# Mutating a minibinder against an AP2 domain

The target is an AP2 domain from Enterobacterales.

Target sequence: MRELTQERLKELLHYDPDTGVFTWTFRRGRVSTGQDAGTLTNGYIVVGIDGCSYRAQRLAWFYMHGSWPRKYIDHINRIKTDNGFINLREATSAENQRNVGIGKGNRSGFKGVFWEPERKKWKARVQFNKRKYTLGRFERINDAIIAYENFCQKYHGQFYSPQEINESVNGYYK

Starting binder sequence: MSEERLEYAAQLLFLRLHRFSKASRYYGEAQANGAPREFRRFRRRRVKYTFRKLVKALRNFIRALRRAA

All structures here are computed, and each mutation's effect is inferred from how a model rates the predicted interface, not from measurement.

## His18Gln

Q: What happens when His18, in the binder's first helix, becomes glutamine?

A: Predicted affinity is lower, so the starting design remains the incumbent, the best so far. His18 rests against the target's loop residues Ile79 and Asp82, whereas glutamine only grazes Ile79. The flat ring probably fills this spot better than a flexible amide.

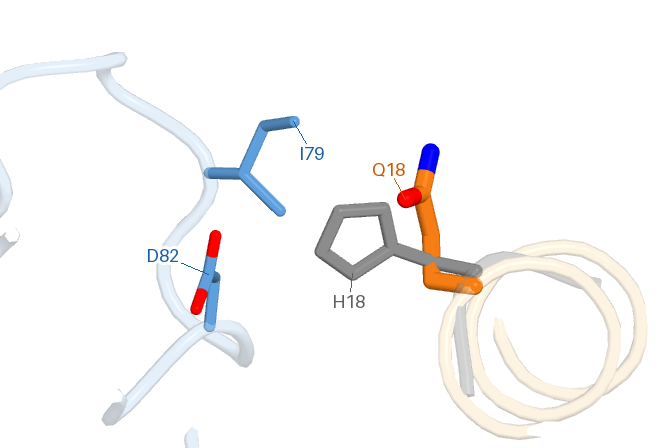
His18Gln beside the target's Ile79 and Asp82, with the old side chain gray, the new one orange and target residues blue. Dashes in these pictures mark polar contacts in a single prediction; the text follows the consensus of the predictions, so the two can differ.

## Tyr8Phe and Arg16Pro

Q: How does the binder fare with Tyr8Phe and Arg16Pro, both in the first helix?

A: It is far less likely to bind, by the model. In the incumbent, Tyr8 lies against the target's Leu40 and Arg16 brushes the target's Asp36, but the new design cannot be placed reliably. Proline lacks the backbone NH that a helix needs, making it the likelier cause, though the mutations are not separated.

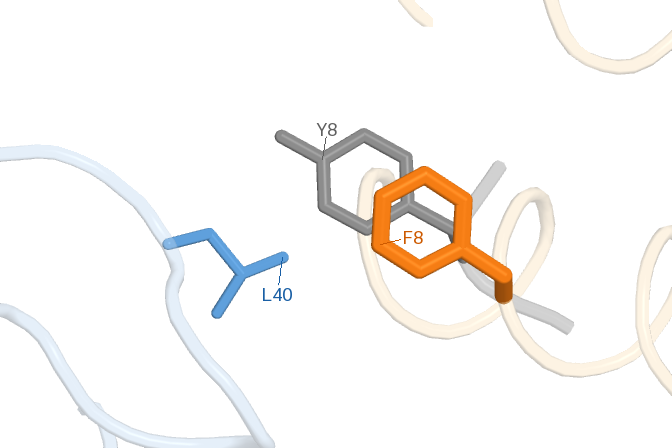
Tyr8Phe, overlaid on the earlier pose, beside the target's Leu40.

## Arg46Glu and Tyr49Leu

Q: What do Arg46Glu and Tyr49Leu do in the binder's second helix?

A: Predicted affinity falls steeply, and the binding pose becomes uncertain. Both original residues meet the target's Asp36, Arg46 through a salt bridge and Tyr49 by lying against it. Glutamate would put a negative charge near that acid, and leucine removes the aromatic ring. Either could contribute.

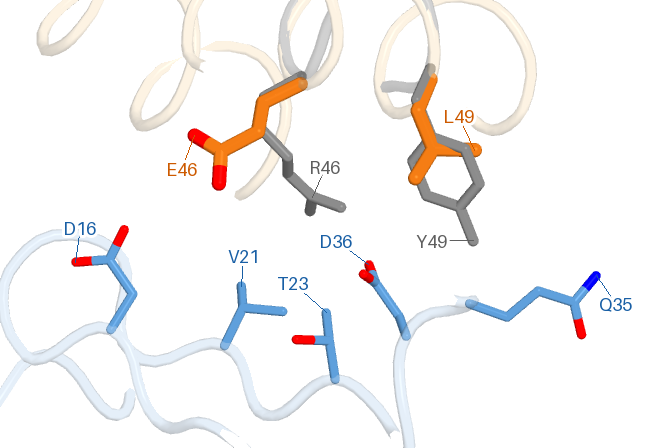
Arg46Glu and Tyr49Leu, overlaid on the earlier pose, near the target's Asp16, Val21, Thr23, Gln35 and Asp36.

## Gln11Met and Arg46Tyr

Q: What follows from pairing Gln11Met in the first helix with Arg46Tyr in the second?

A: The model finds binding much less likely and offers no dependable pose. The binder's Gln11 only skims the target's Leu40 and Gly43, so it has little contact to lose. Neutral tyrosine cannot replace Arg46's salt bridge to the target's Asp36, which is the more plausible explanation.

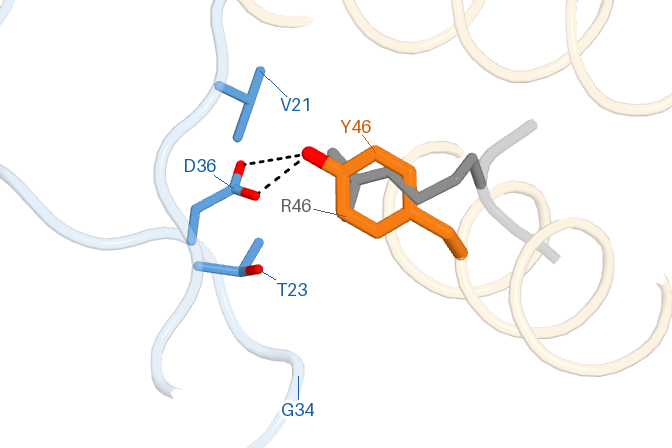
Arg46Tyr near the target's Val21, Thr23, Gly34 and Asp36.

## Lys22Ala

Q: What if the binder's Lys22, in the first helix, is shortened to alanine?

A: Predicted affinity is much lower. Lys22 hydrogen-bonds to the backbone of the target's Asp18, lies along Thr19 and forms a salt bridge with Asp82, linking separate target loops. Alanine has neither the reach nor the charge for this, and the model no longer settles on a pose.

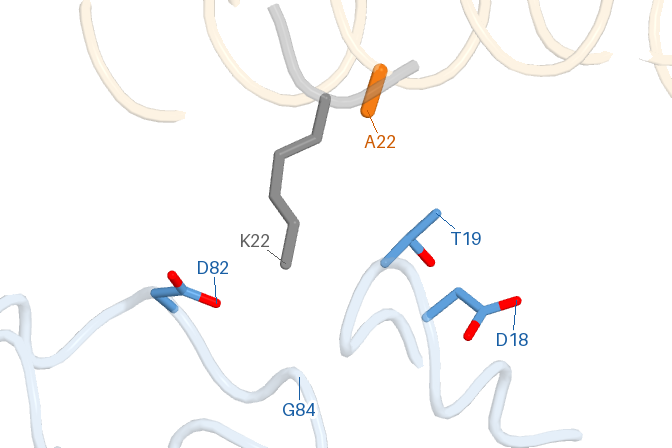
Lys22Ala near the target's Asp18, Thr19, Asp82 and Gly84.

## Lys22Phe and Arg46His

Q: How does a design with Lys22Phe and Arg46His compare?

A: By the model, it is far less likely to bind, and its placement is unreliable. Phenylalanine cannot make Lys22's polar bonds to the target's Asp18 and Asp82. Histidine, shorter than arginine and usually neutral, is a poor salt-bridge partner for the target's Asp36. Both helices give up positive charge, so neither mutation can be singled out.

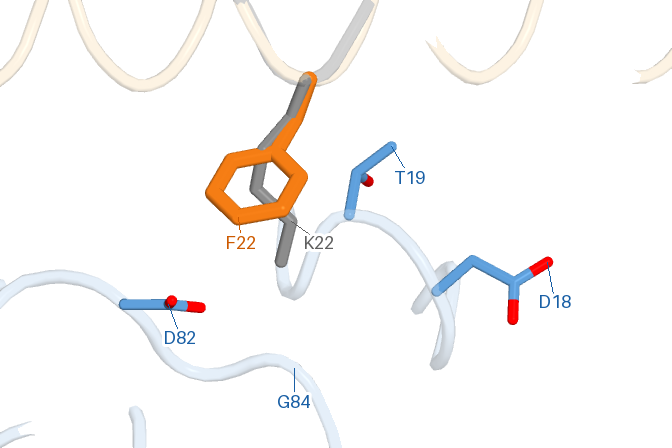
Lys22Phe, overlaid on the earlier pose, near the target's Asp18, Thr19, Asp82 and Gly84.

## Phe14Tyr

Q: What is the effect of adding a hydroxyl to the binder's first helix with Phe14Tyr?

A: Predicted affinity drops. Phe14 sits against the target's Ile79, while tyrosine keeps no consistent contact with the target. A polar hydroxyl is costly to bury without a partner, which may explain why the plain ring suits this hydrophobic neighbor better.

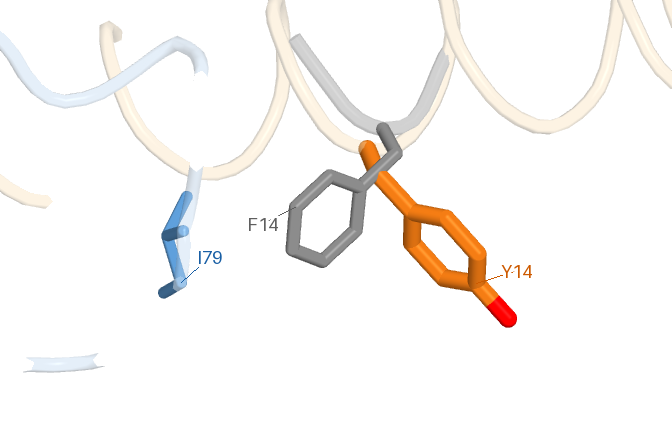
Phe14Tyr beside the target's Ile79.

## Phe42Val

Q: How does Phe42Val, in the binder's second helix, turn out?

A: Binding becomes much less likely in the model. Phe42 leans on the target's Val31, but the smaller valine makes no lasting target contact. The neighboring binder residue Arg43 also loses its salt bridge to the target's Asp18, suggesting that the ring helps seat this part of the helix.

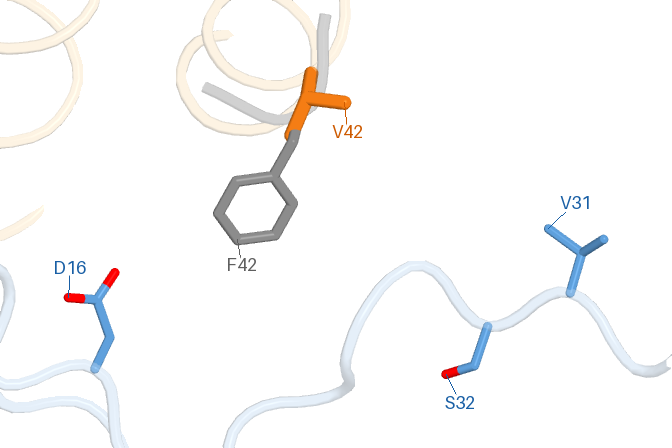
Phe42Val near the target's Asp16, Val31 and Ser32.

## Phe42Leu

Q: And what if the binder's Phe42 becomes leucine?

A: Predicted affinity is again far lower. The incumbent's contact with the target's Val31 gives way to a complex too uncertain to interpret. Leucine is larger than valine and also hydrophobic, so the position seems to need the reach or flat shape of an aromatic ring.

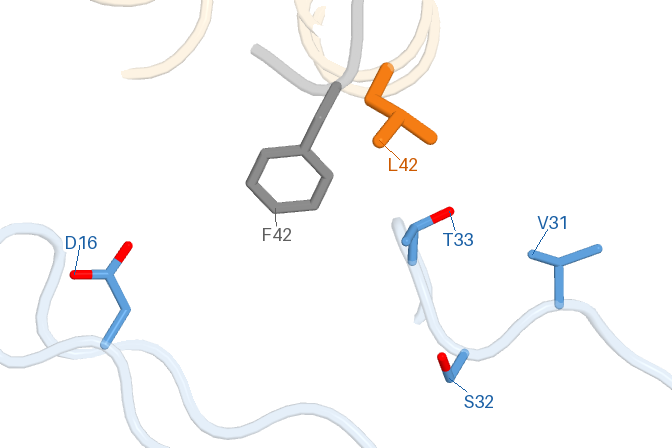
Phe42Leu near the target's Asp16, Val31, Ser32 and Thr33.

## Tyr26Phe and Phe39Val

Q: What comes of Tyr26Phe in the first helix together with Phe39Val in the second?

A: Predicted affinity is higher, and this design becomes the incumbent, carrying both mutations forward. The binder's Phe26 covers the target's Asp18 and Thr19 as tyrosine does, and position 39 has no regular target contact before or after.

The gains appear elsewhere: the binder's Arg16 forms a salt bridge with the target's Asp36, and the binder's Tyr49 now also meets the target's Gln35. A small shift in seating could be responsible, but the contacts do not show which mutation matters.

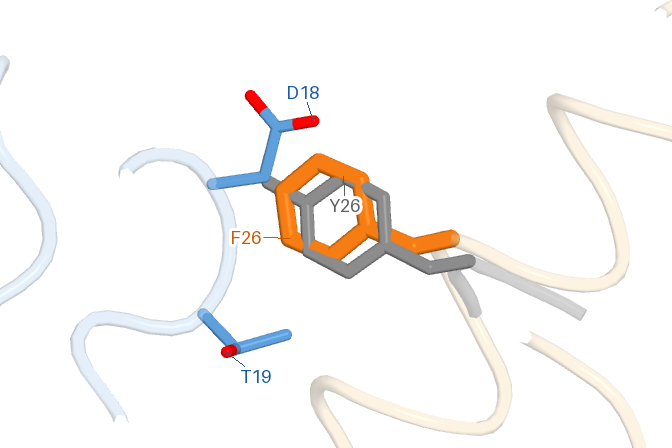
Tyr26Phe beside the target's Asp18 and Thr19.

## Phe42Tyr

Q: What does Phe42Tyr do in this background?

A: The design is more likely to bind, by the model, and takes over as the incumbent. In the preceding design, the binder's Phe42 only brushes the target's Asp16, a strand residue. Tyr42 hydrogen-bonds to it. Tyrosine keeps the ring that valine and leucine lack, and its hydroxyl, unlike the one tried at binder position 14, finds a partner.

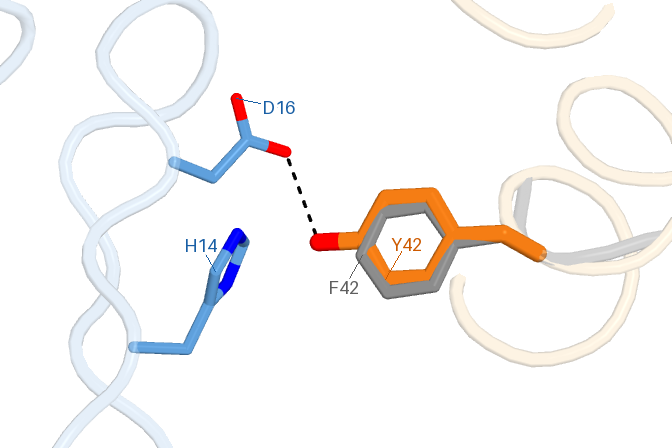
Phe42Tyr near the target's His14 and Asp16, with the old binder overlaid on the new pose.

## Tyr42Arg and Arg43Lys

Q: How do the adjacent binder mutations Tyr42Arg and Arg43Lys fare?

A: They lower predicted affinity and are not kept. Tyr42's hydrogen bond to the target's Asp16 disappears, as do Arg43's salt bridges to Asp16 and Asp18. Neither replacement holds onto the target.

Elsewhere, the binder's Arg46 gains contact with the target's Val21, but the binder's Arg16 loses its bridge to Asp36 and Lys22 leaves Thr19. Positive charge alone seems insufficient here, and side-chain shape probably matters too.

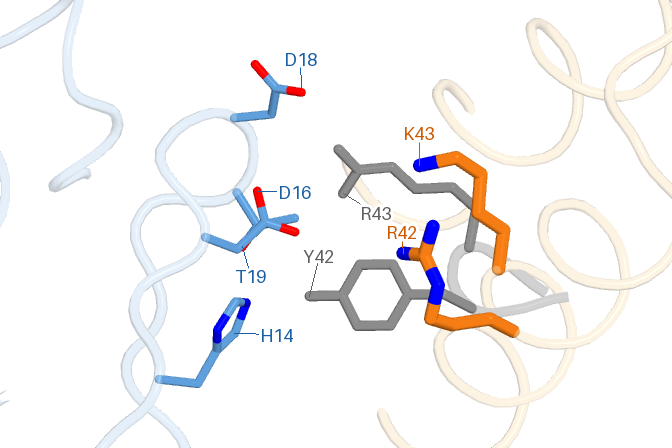
Tyr42Arg and Arg43Lys near the target's His14, Asp16, Asp18 and Thr19.

## Tyr8Lys

Q: What happens when the binder's Tyr8 is exchanged for lysine?

A: Predicted affinity is about the same, and the incumbent stays. Lysine gives up Tyr8's contact with the target's Leu40, while the binder's Tyr42 now nestles against the target's Asp16. The ring at position 8 appears dispensable, which adds to the suspicion that proline causes the loss in the Tyr8Phe and Arg16Pro design.

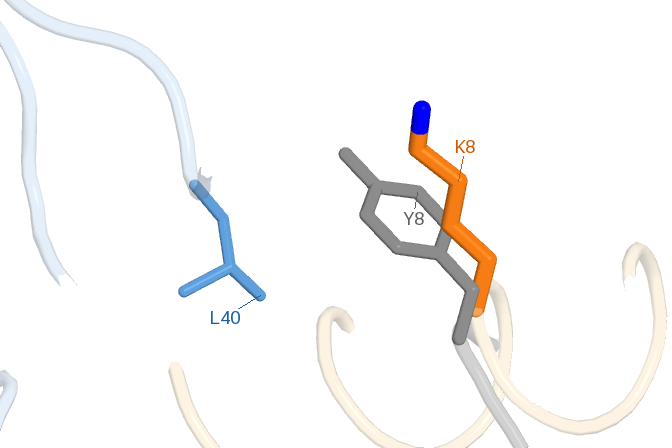
Tyr8Lys beside the target's Leu40.

## Arg19Gln and Phe26Met

Q: What is the result of Arg19Gln with Phe26Met, both in the first helix?

A: The model rates this design far less likely to bind and cannot position it with confidence. In the incumbent, Arg19 lies against the target's Val21 and forms a salt bridge with Asp36, while Phe26 covers the target's Asp18 and Thr19. Glutamine removes the charge and methionine the ring, and either loss could matter.

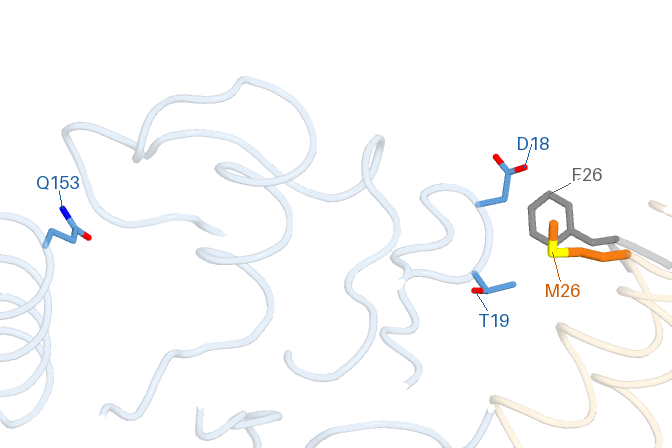
Phe26Met near the target's Asp18, Thr19 and Gln153.

## Arg19Gln and Glu29Asp

Q: What if Arg19Gln is instead paired with Glu29Asp, farther along the same helix?

A: Predicted affinity is far lower here too, with no trustworthy pose. The binder's Glu29 has no persistent target contact, and aspartate keeps its charge, although it favors helices less. The shared mutation points toward the loss of Arg19's salt bridge to the target's Asp36, but Arg19Gln is not tested alone.

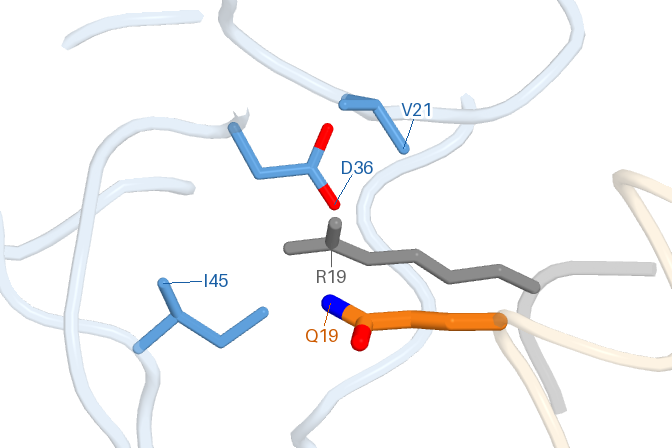
Arg19Gln near the target's Val21, Asp36 and Ile45.

## Lys22His

Q: How does histidine do in place of the binder's Lys22?

A: Binding is less likely, according to the model. Histidine stays near the target's Asp18, Thr19 and Asp82 but touches them only lightly, without lysine's hydrogen bond or salt bridge. A shorter, mostly neutral side chain appears to be only a partial substitute.

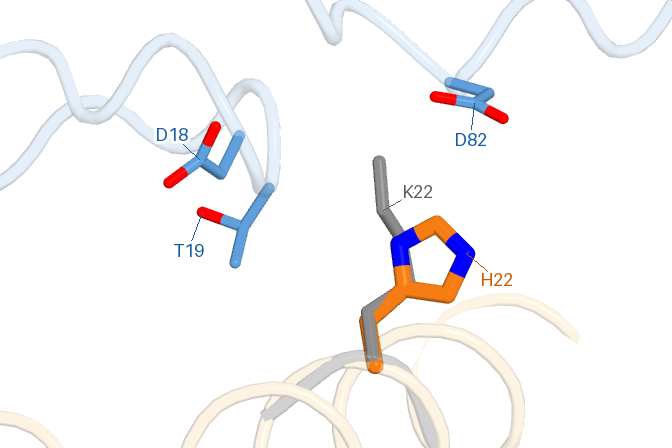
Lys22His beside the target's Asp18, Thr19 and Asp82, with the old binder overlaid on the new pose.

## Lys22Gly

Q: What does Lys22Gly, which removes that side chain altogether, do?

A: Predicted affinity declines sharply. Glycine retains none of lysine's contacts with the target's Asp18, Thr19 and Asp82, and farther away the binder's Leu12 parts from the target's Leu40. Glycine may also loosen the helix, but alanine's large drop suggests that losing the long, charged side chain is enough.

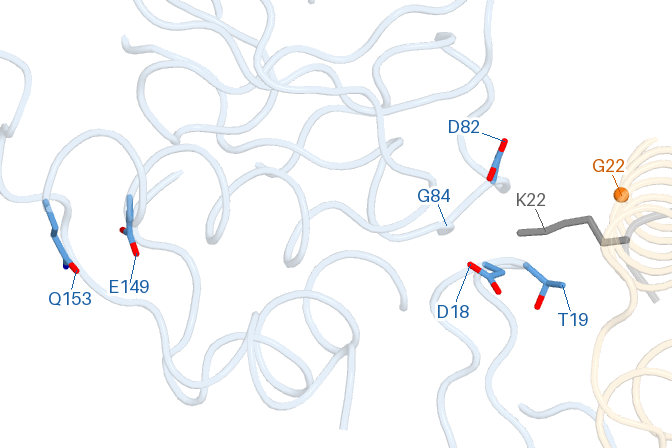
Lys22Gly near the target's Asp18, Thr19, Asp82 and Gly84.

## Tyr8Trp and Arg46Trp

Q: How does the binder respond to Tyr8Trp and Arg46Trp?

A: It is much less likely to bind, by the model, which finds no convincing pose. Tyr8 normally touches the target's Leu40, and Arg46 pairs with the target's Asp36. Since position 8 tolerates lysine, losing Arg46's charge is the stronger suspect, though either bulky tryptophan might crowd the interface.

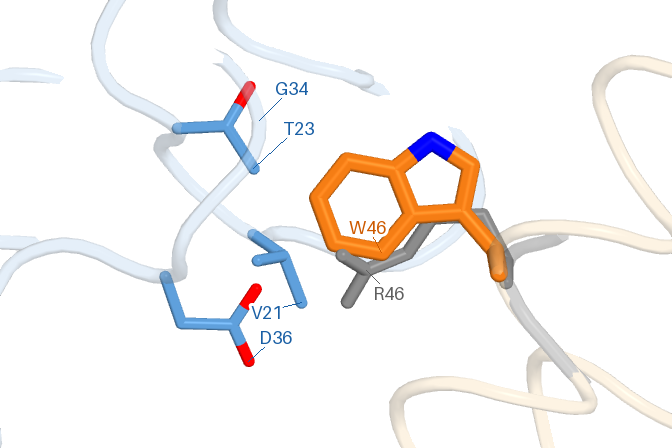
Arg46Trp, overlaid on the earlier pose, near the target's Val21, Thr23, Gly34 and Asp36.

## The resulting design

The best design carries Tyr26Phe, Phe39Val and Phe42Tyr. Its predicted affinity is far higher than that of the starting binder, and its interface is modelled with confidence.

Final binder sequence: MSEERLEYAAQLLFLRLHRFSKASRFYGEAQANGAPREVRRYRRRRVKYTFRKLVKALRNFIRALRRAA

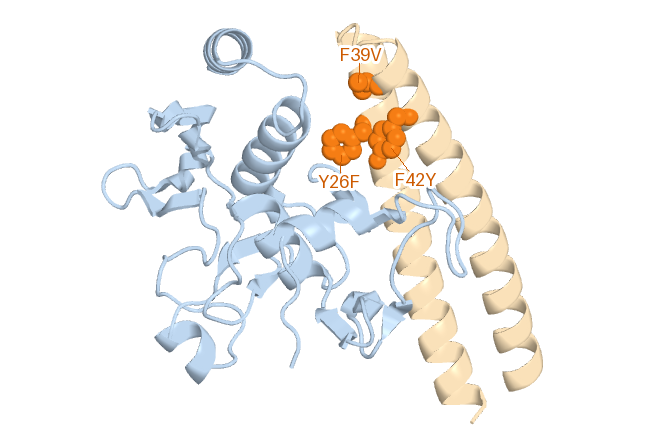
The whole final complex, with the target pale blue, the binder pale orange and side chains that differ from the start as orange spheres.

## What this target wants

The predictions favor long, positively charged binder side chains facing the target's aspartates. The clearest case is Lys22, which links the target's Asp18, Thr19 and Asp82. The binder's Arg16, Arg19 and Arg46 pair with the target's Asp36, and Arg43 with Asp16 and Asp18. Every design replacing one of these arginines has lower predicted affinity, though each also carries another mutation.

Rings are favored at several binder positions: tyrosine at 42 to hydrogen-bond with the target's Asp16, phenylalanine at 14 against Ile79, and histidine at 18 against Ile79 and Asp82. The binder's Phe26 covers the target's Asp18 and Thr19, and Tyr49 meets Gln35 and hydrogen-bonds to the backbone of Asp36, but neither is tested alone. The binder's Leu12 and Leu15, never varied, supply nonpolar contact with the target's Leu40, Ile45 and Thr81, while position 8 can do without its ring.

The predictions argue against neutralizing or reversing the charges that face the aspartates, placing valine or leucine at binder position 42, adding a hydroxyl at position 14 and, probably, putting proline within the first helix.